# Side-chain requirements of a minibinder against a DprA winged helix domain-containing protein

The starting design was a helical minibinder of 74 residues, modelled against a largely helical surface of a DprA winged helix domain-containing protein from Arsenicicoccus.

Target sequence, possibly one domain of the protein: MTASQPASWLGRDLPVLRAVEQLDLTEESTHDLTRVVERCGLPPADVSEALEVLQTLSALRLEQVGGQAPRVGRVTAIGSAMLAIQAESDLAS

Starting binder sequence: SKKERDIKEIKRLLRKVRKFMRLLGVPESKVQRVKRRFATDEFLNSLSKEEVKEVRLWLEIFSEDFENQWKANN

Folding the sequences together gives this model.
């Protein structure tokens, strides 16, 4: 059980998943990693770590094309459920 | 079955999430929306066996995060 701990969810993984959801509204099927980094404003290494966790949780998929840096797939139904539960759980009105 | 056991555990974890939502001051209307949308057999049976496992894994992590948030504030 070396899965990501709760502290990484709120400060790292959740912002990245939200960024991908936002890009899904405005871009075609997959997203360039640099666009995800720009959107969430986190260090690129943190974004890469978050994406690995999110893929492990099946919230999104990373798509490898040849030897290129992976592209970021769209938020899955599981990822959307996580975002919805988080949104209802937020203290801010 | 394994899926049925995971569904029961997801419902338990969602009750824990709703408990800590209330303790942290989240409005009851939002608490009830989580229950109505996600703690139902309609939603949970619509997921594949593998999807149910991933939701359970995430909820274990997420519910612990909520408990830790409450402890940090109290």
């Amino acid at each position: 059980m070396t899965a990501s701990q709760p502290a990484s969810w709120l400060g790292r993984d959740l912002p990245v998943l939200r960024a991908v959801e936002q890009l899904d509204l405005t871009e075609e099927s997959t997203h360039d990693l640099t666009r995800v980094v720009e959107r969430c404003g986190l260090p690129p290494a943190d974004v890469s770590e978050a994406l690995e966790v999110l893929q492990t949780l099946s919230a999104l998929r990373l798509e490898q094309v040849g030897g290129q840096a992976p592209r970021v797939g769209r938020v899955t139904a599981i990822g959307s459920a996580m975002l919805a539960i988080q949104a209802e759980s937020d203290l801010a009105s | 079955s394994k899926k049925e056991r995971d569904i029961k555990e997801i419902k338990r974890l969602l009750r824990k999430v709703r408990k800590f939502m209330r303790l942290l001051g989240v409005p009851e209307s939002k608490v009830q929306r989580v229950k109505r949308r996600f703690a139902t057999d309609e939603f949970l049976n619509s997921l594949s066996k593998e999807e149910v496992k991933e939701v359970r894994l995430w909820l274990e992590i997420f519910s612990e995060d909520f408990e830790n948030q409450w402890k940090a504030n109290n």

The binder's fourth helix lay across target Leu57, Ile78, Met82 and Ile85 and extended to Pro6 and Trp9. Its second helix met target Ala81, Ala84, Ile85 and Glu88, while its first helix and the following loop reached target Glu88, Ser89 and Leu91. All structures and binding effects described here came from computation rather than measurement.

## 1. D65Y

Binder Asp65, in the fourth helix, rested against target Pro6 and was replaced by tyrosine. The variant's predicted affinity for the target decreased. No reliable bound arrangement emerged, although the ring may have been too bulky for this edge of the interface. Aspartate was retained.

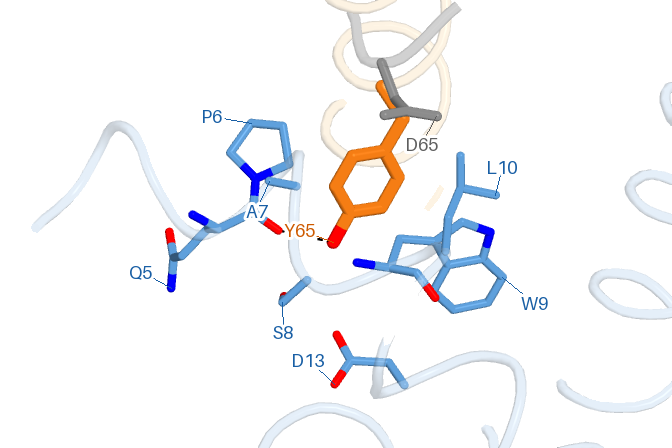
D65Y near target Gln5, Pro6 and Trp9, with the old side chain in gray, the new one in orange and target residues in blue. In every panel, a dashed line is a polar contact in that particular model; the text goes by what most predictions agree on, which may be fewer bonds.

## 2. K30T

In the second helix, threonine replaced binder Lys30, which lay against target Glu88. Predicted affinity was compromised. The binder could not be placed with confidence, and lysine stayed. Threonine, short and branched near the backbone, probably lacked the reach and charge that suited the glutamate.

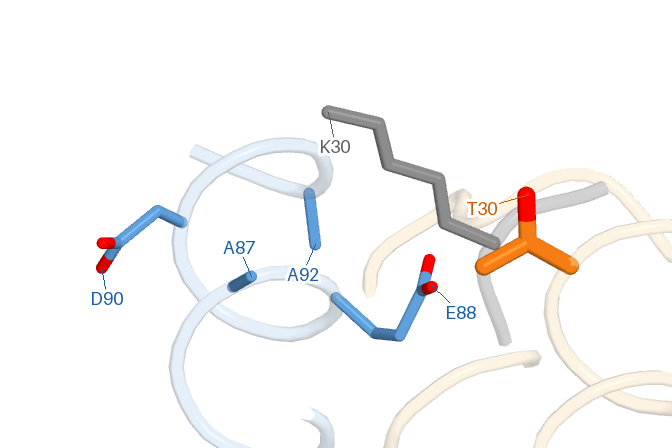
K30T with target Ala87, Glu88, Asp90 and Ala92.

## 3. E51L

Binder Glu51, in the fourth helix, contacted target Ile78. Introducing E51L decreased the computed affinity, and the mutation was set aside. Leucine would ordinarily suit an isoleucine neighbour, and without a dependable model of the complex the loss remained unexplained.

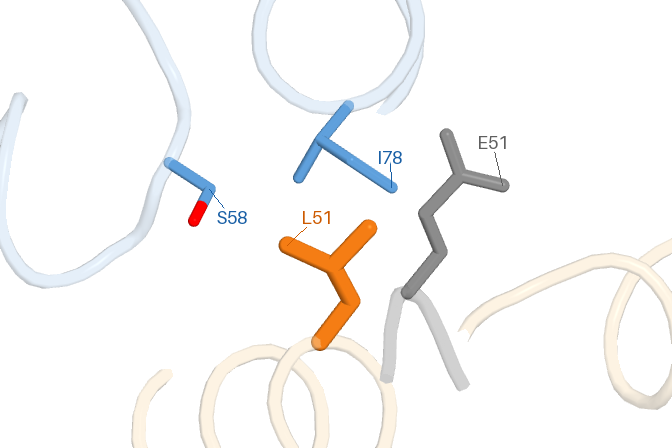
E51L beside target Ser58 and Ile78.

## 4. L14V

Binder Leu14, in the first helix, only grazed target Ile85. With the smaller valine there, the binder was predicted to bind worse. Its placement was uncertain, but so marginal a contact suggested that leucine mattered mainly for the binder's own packing. Leucine was kept.

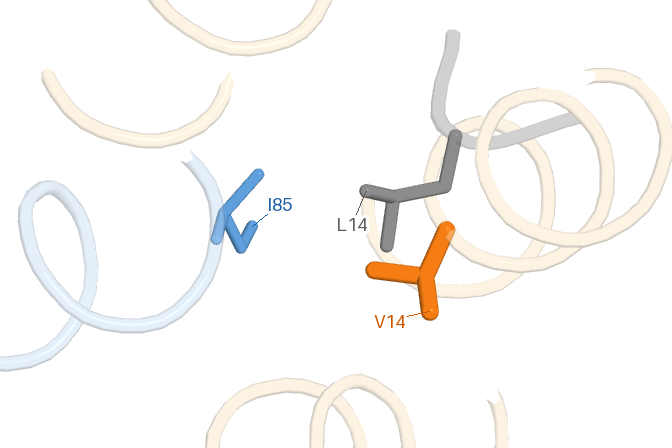
L14V and target Ile85.

## 5. L14S

Serine, small and polar, was next substituted for the same leucine at the fringe of target Ile85. The mutation was expected to make binding weaker and was not adopted. No well-defined complex resulted. Like valine, serine may have removed hydrophobic bulk that supported the binder's helices.

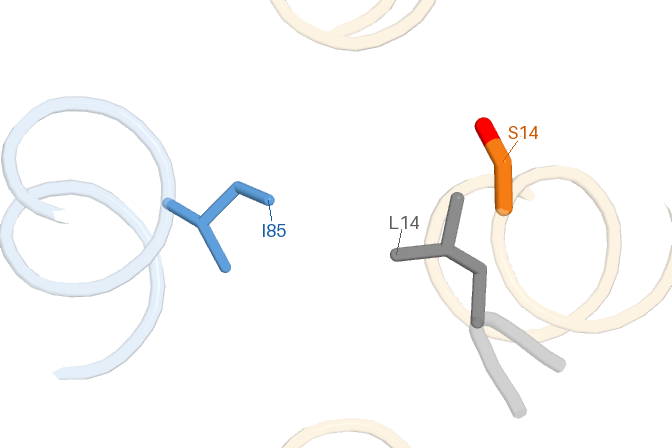
L14S and target Ile85.

## 6. M21Q

Binder Met21, in the first helix, lay against target Glu88 and Ser89 and was changed to glutamine. The variant's modelled affinity was roughly maintained. Gln21 formed hydrogen bonds to the backbone of target Glu88 and to Ser89. Elsewhere, binder Ile61 gained contact with target Gln5, while binder Trp58 lost target Leu57. These changes apparently balanced, and methionine stayed.

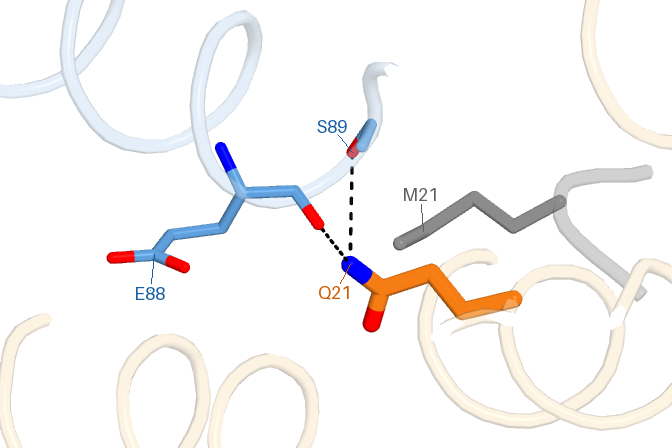
M21Q alongside target Glu88 and Ser89.

## 7. G25D

Aspartate replaced binder Gly25, a loop residue that just brushed target Leu91. Predicted affinity was essentially unaltered. Asp25 made no persistent contact with the target, so its charge probably faced solvent. The mutation was not carried forward.

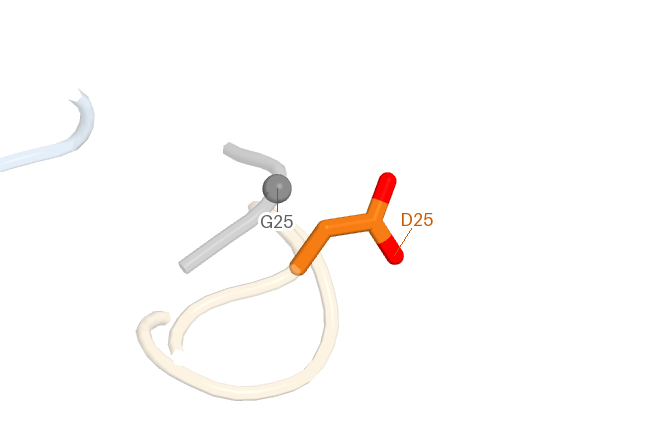
G25D, with no target residue near enough to be drawn.

## 8. V26N

The adjacent binder loop residue, Val26, sat against target Leu91. Introducing V26N lowered the predicted affinity, so valine was retained. The bound geometry was unresolved, but a polar amide was plausibly a poorer partner for leucine than valine's methyl groups.

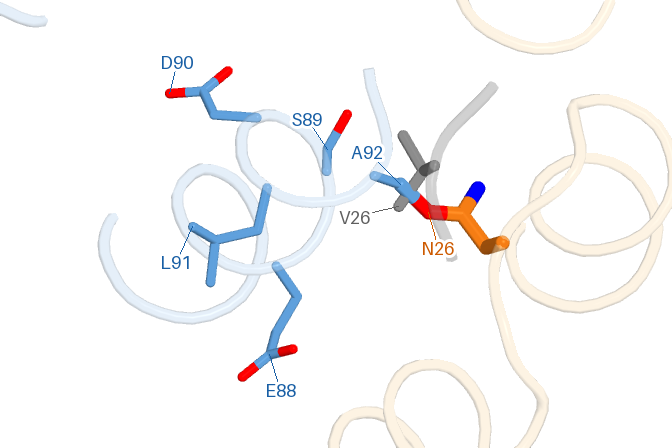
V26N with the target stretch from Glu88 to Ala92.

## 9. L14K

Lysine introduced a positive charge at binder Leu14, which had scarcely reached target Ile85. The binder ended up binding worse in the prediction, and leucine again stayed. No trustworthy placement was obtained. Together with valine and serine, this result suggested that the position needed both leucine's size and its nonpolar character.

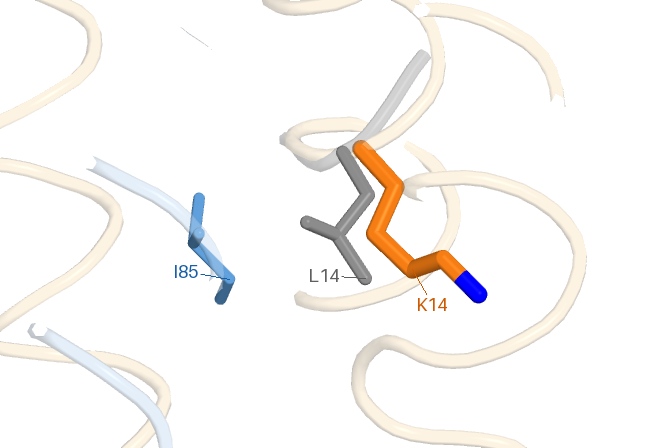
L14K, overlaid on the earlier design's pose, near target Ile85.

## 10. K30Q

Glutamine replaced binder Lys30 beside target Glu88, preserving much of its length but removing its charge. Adding K30Q was expected to weaken binding, and the starting design remained the best so far. The complex was poorly defined, but the losses with both neutral replacements pointed to a role for positive charge.

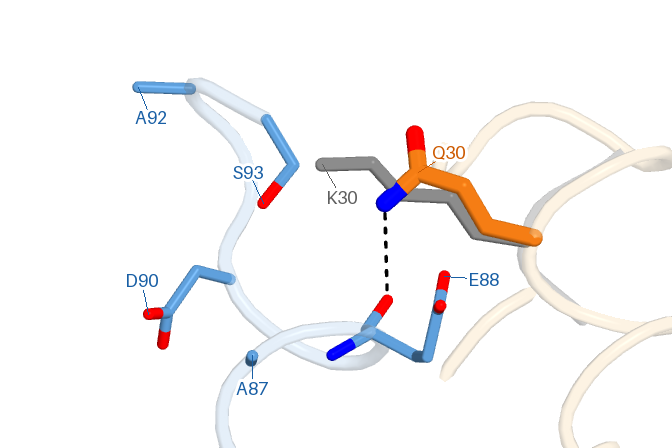
K30Q near target Glu88, Asp90 and Ser93.

## 11. K30R

Binder Lys30, against target Glu88, was then exchanged for arginine. The variant's predicted affinity increased. Arg30 kept that contact and added a hydrogen bond to the backbone of target Asp90, while binder Ile61 came against target Pro6. The guanidinium group probably helped by preserving the charge and carrying hydrogen-bond donors farther out. This variant became the best design so far.

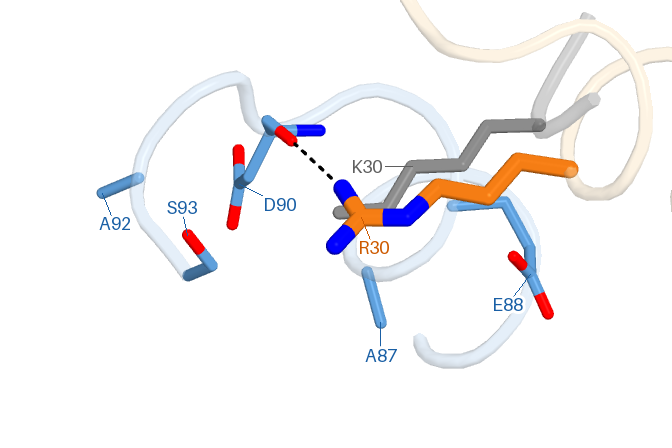
K30R near target Glu88, Asp90 and Ser93.

## 12. M21F

With K30R in place, phenylalanine replaced binder Met21 against target Glu88 and Ser89. Computed affinity was severely compromised, and methionine was kept. No convincing complex was found. A rigid ring may have been unable to follow the surface that flexible methionine occupied.

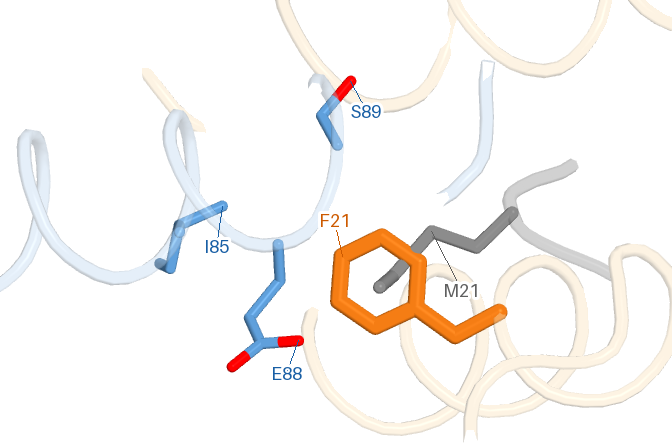
M21F with target Ile85, Glu88 and Ser89.

## 13. M21R

Arginine at binder position 21 placed a positive charge where methionine met target Glu88 and Ser89. Introducing it greatly decreased the predicted affinity, and it was discarded. The model gave no secure geometry, but the cost of accommodating a longer, charged group presumably outweighed any attraction to the glutamate.

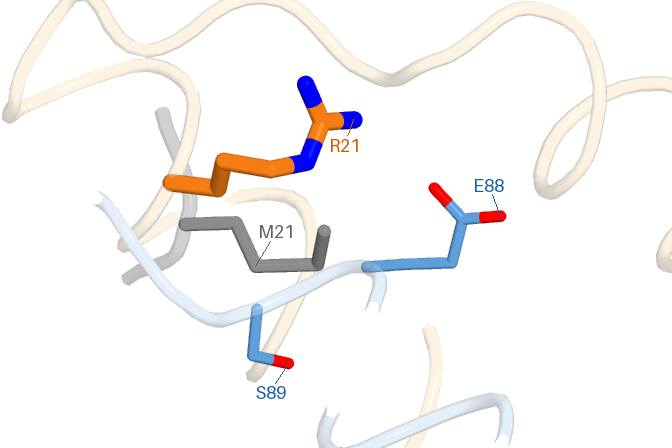
M21R, overlaid on the earlier design's pose, beside target Glu88 and Ser89.

## 14. F62S

Binder Phe62, in the fourth helix, covered target Ile85 and Gln86. With serine in its place, the binder was predicted to bind far worse. It could no longer be positioned reliably, probably because losing the ring left a gap in the hydrophobic centre of the interface. Phenylalanine was retained.

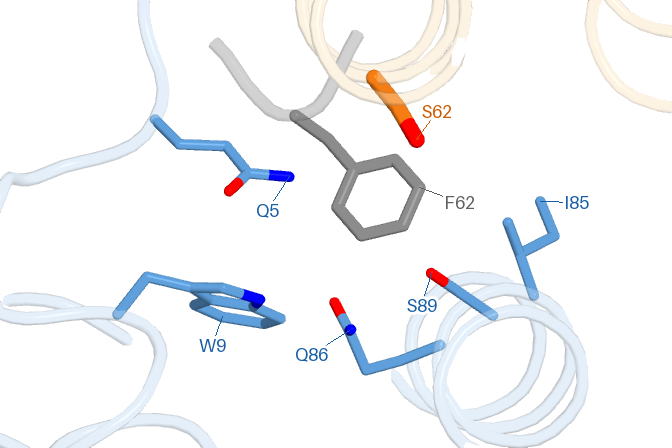
F62S among target Trp9, Ile85, Gln86 and Ser89.

## 15. M21H

Histidine was substituted for binder Met21, next to target Glu88 and Ser89. The mutation was expected to make binding weaker and was dropped. The bound arrangement was uncertain. Of the replacements here, only glutamine had been tolerated, suggesting a need for a flexible side chain of about methionine's size.

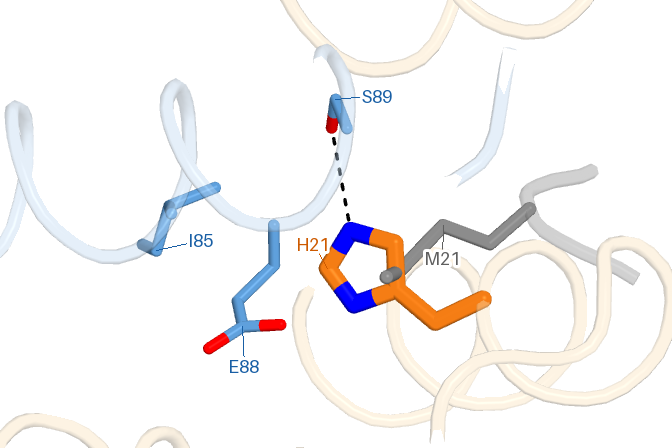
M21H with target Ile85, Glu88 and Ser89.

## 16. R33M

Binder Arg33, in the second helix, lay against target Glu88 and formed a salt bridge with it before being changed to methionine. The variant's computed affinity fell sharply. Although no dependable structure resulted, loss of the charge pair was the likeliest cause. Arginine stayed.

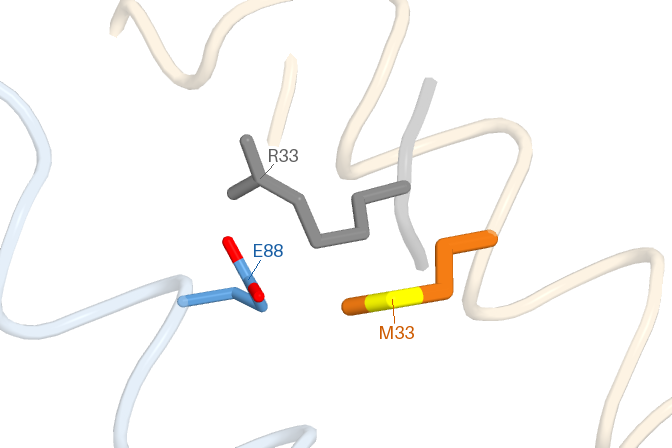
R33M and target Glu88.

## 17. F38V

Valine replaced binder Phe38, which spanned target Ala81, Ala84 and Ile85 from the second helix. Predicted affinity was about the same. Val38 retained only the Ile85 contact, and binder Phe62 lost target Gln86, but binder Phe43 now met target Ala81, perhaps compensating for the missing ring. The mutation was not kept.

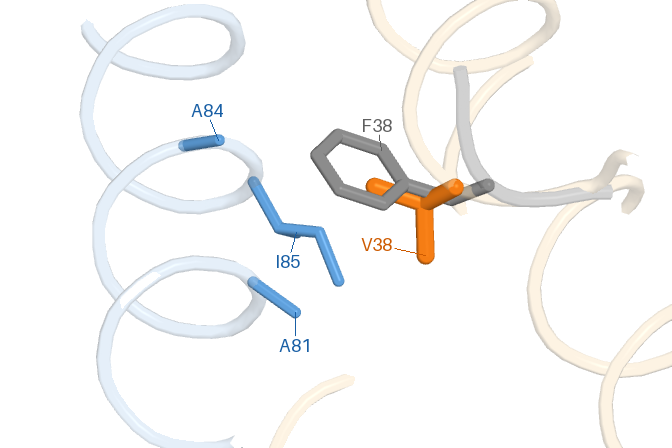
F38V facing target Ala81, Ala84 and Ile85.

## 18. V55F

Binder Val55, in the fourth helix, touched target Ile78. Introducing V55F greatly increased the predicted affinity. Phe55 kept that contact and extended to target Ala81 and Ile85, on successive turns of the same helix. The small alanine probably left room for the ring to bury nonpolar surface between the isoleucines. V55F joined K30R in the best design so far.

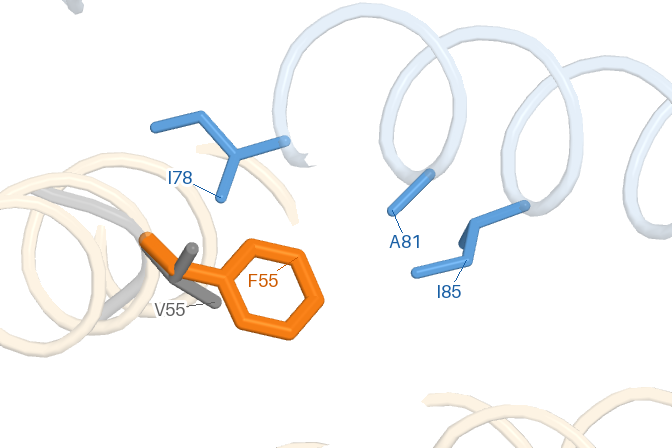
V55F facing target Ile78, Ala81 and Ile85.

## 19. E54G

Binder Glu54, in the fourth helix, now lay against target Leu57 and Ser58. With glycine in its place, the binder was predicted to bind far better. Gly54 only skimmed target Thr56, Leu57 and Met82, but binder Glu50 gained a backbone hydrogen bond to target Ser58. Removing the side chain may have let the helix approach more closely, outweighing glycine's usual cost to helix stability. The mutation was kept.

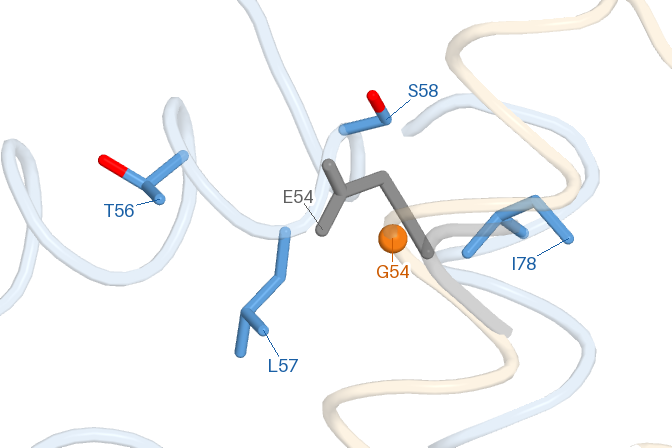
E54G with target Thr56, Leu57, Ser58 and Ile78.

## The best design and what the target favors

The best design overall combined K30R, V55F and E54G. It had a confidently modelled interface and was predicted to bind far better than the start.

Its sequence was: SKKERDIKEIKRLLRKVRKFMRLLGVPESRVQRVKRRFATDEFLNSLSKEEVKGFRLWLEIFSEDFENQWKANN

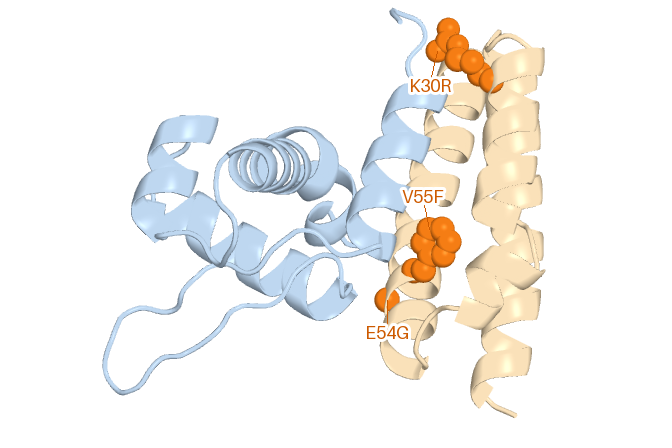
The whole final complex, with the target in pale blue, the binder in pale orange and side chains that differ from the start as orange spheres.

The predictions favored large hydrophobic side chains over the target helix bearing Ile78, Ala81, Met82 and Ile85. Binder Phe55 and Phe62 each did much better than a smaller residue, and Trp58, never mutated, bridged target Trp9, Leu57, Met82 and Ile85. Binder position 38 tolerated valine, while position 54, near target Leu57, favored glycine over glutamate.

Around target Glu88, the predictions favored positive charge at particular binder positions: Arg33 for the salt bridge, and Arg30, which in the final model hydrogen-bonded to target Ser93 as well as the Asp90 backbone. Nearby, binder position 21 suited flexible methionine or glutamine, and position 26 suited nonpolar valine against target Leu91.

The binder changes to avoid, on these predictions, were neutral residues at 30 or 33, rings or arginine at 21, small polar residues at 26 or 62, and smaller or charged replacements for Leu14. Added hydrophobicity was not favored everywhere, since both Glu51 and Asp65 did better than their less polar substitutes.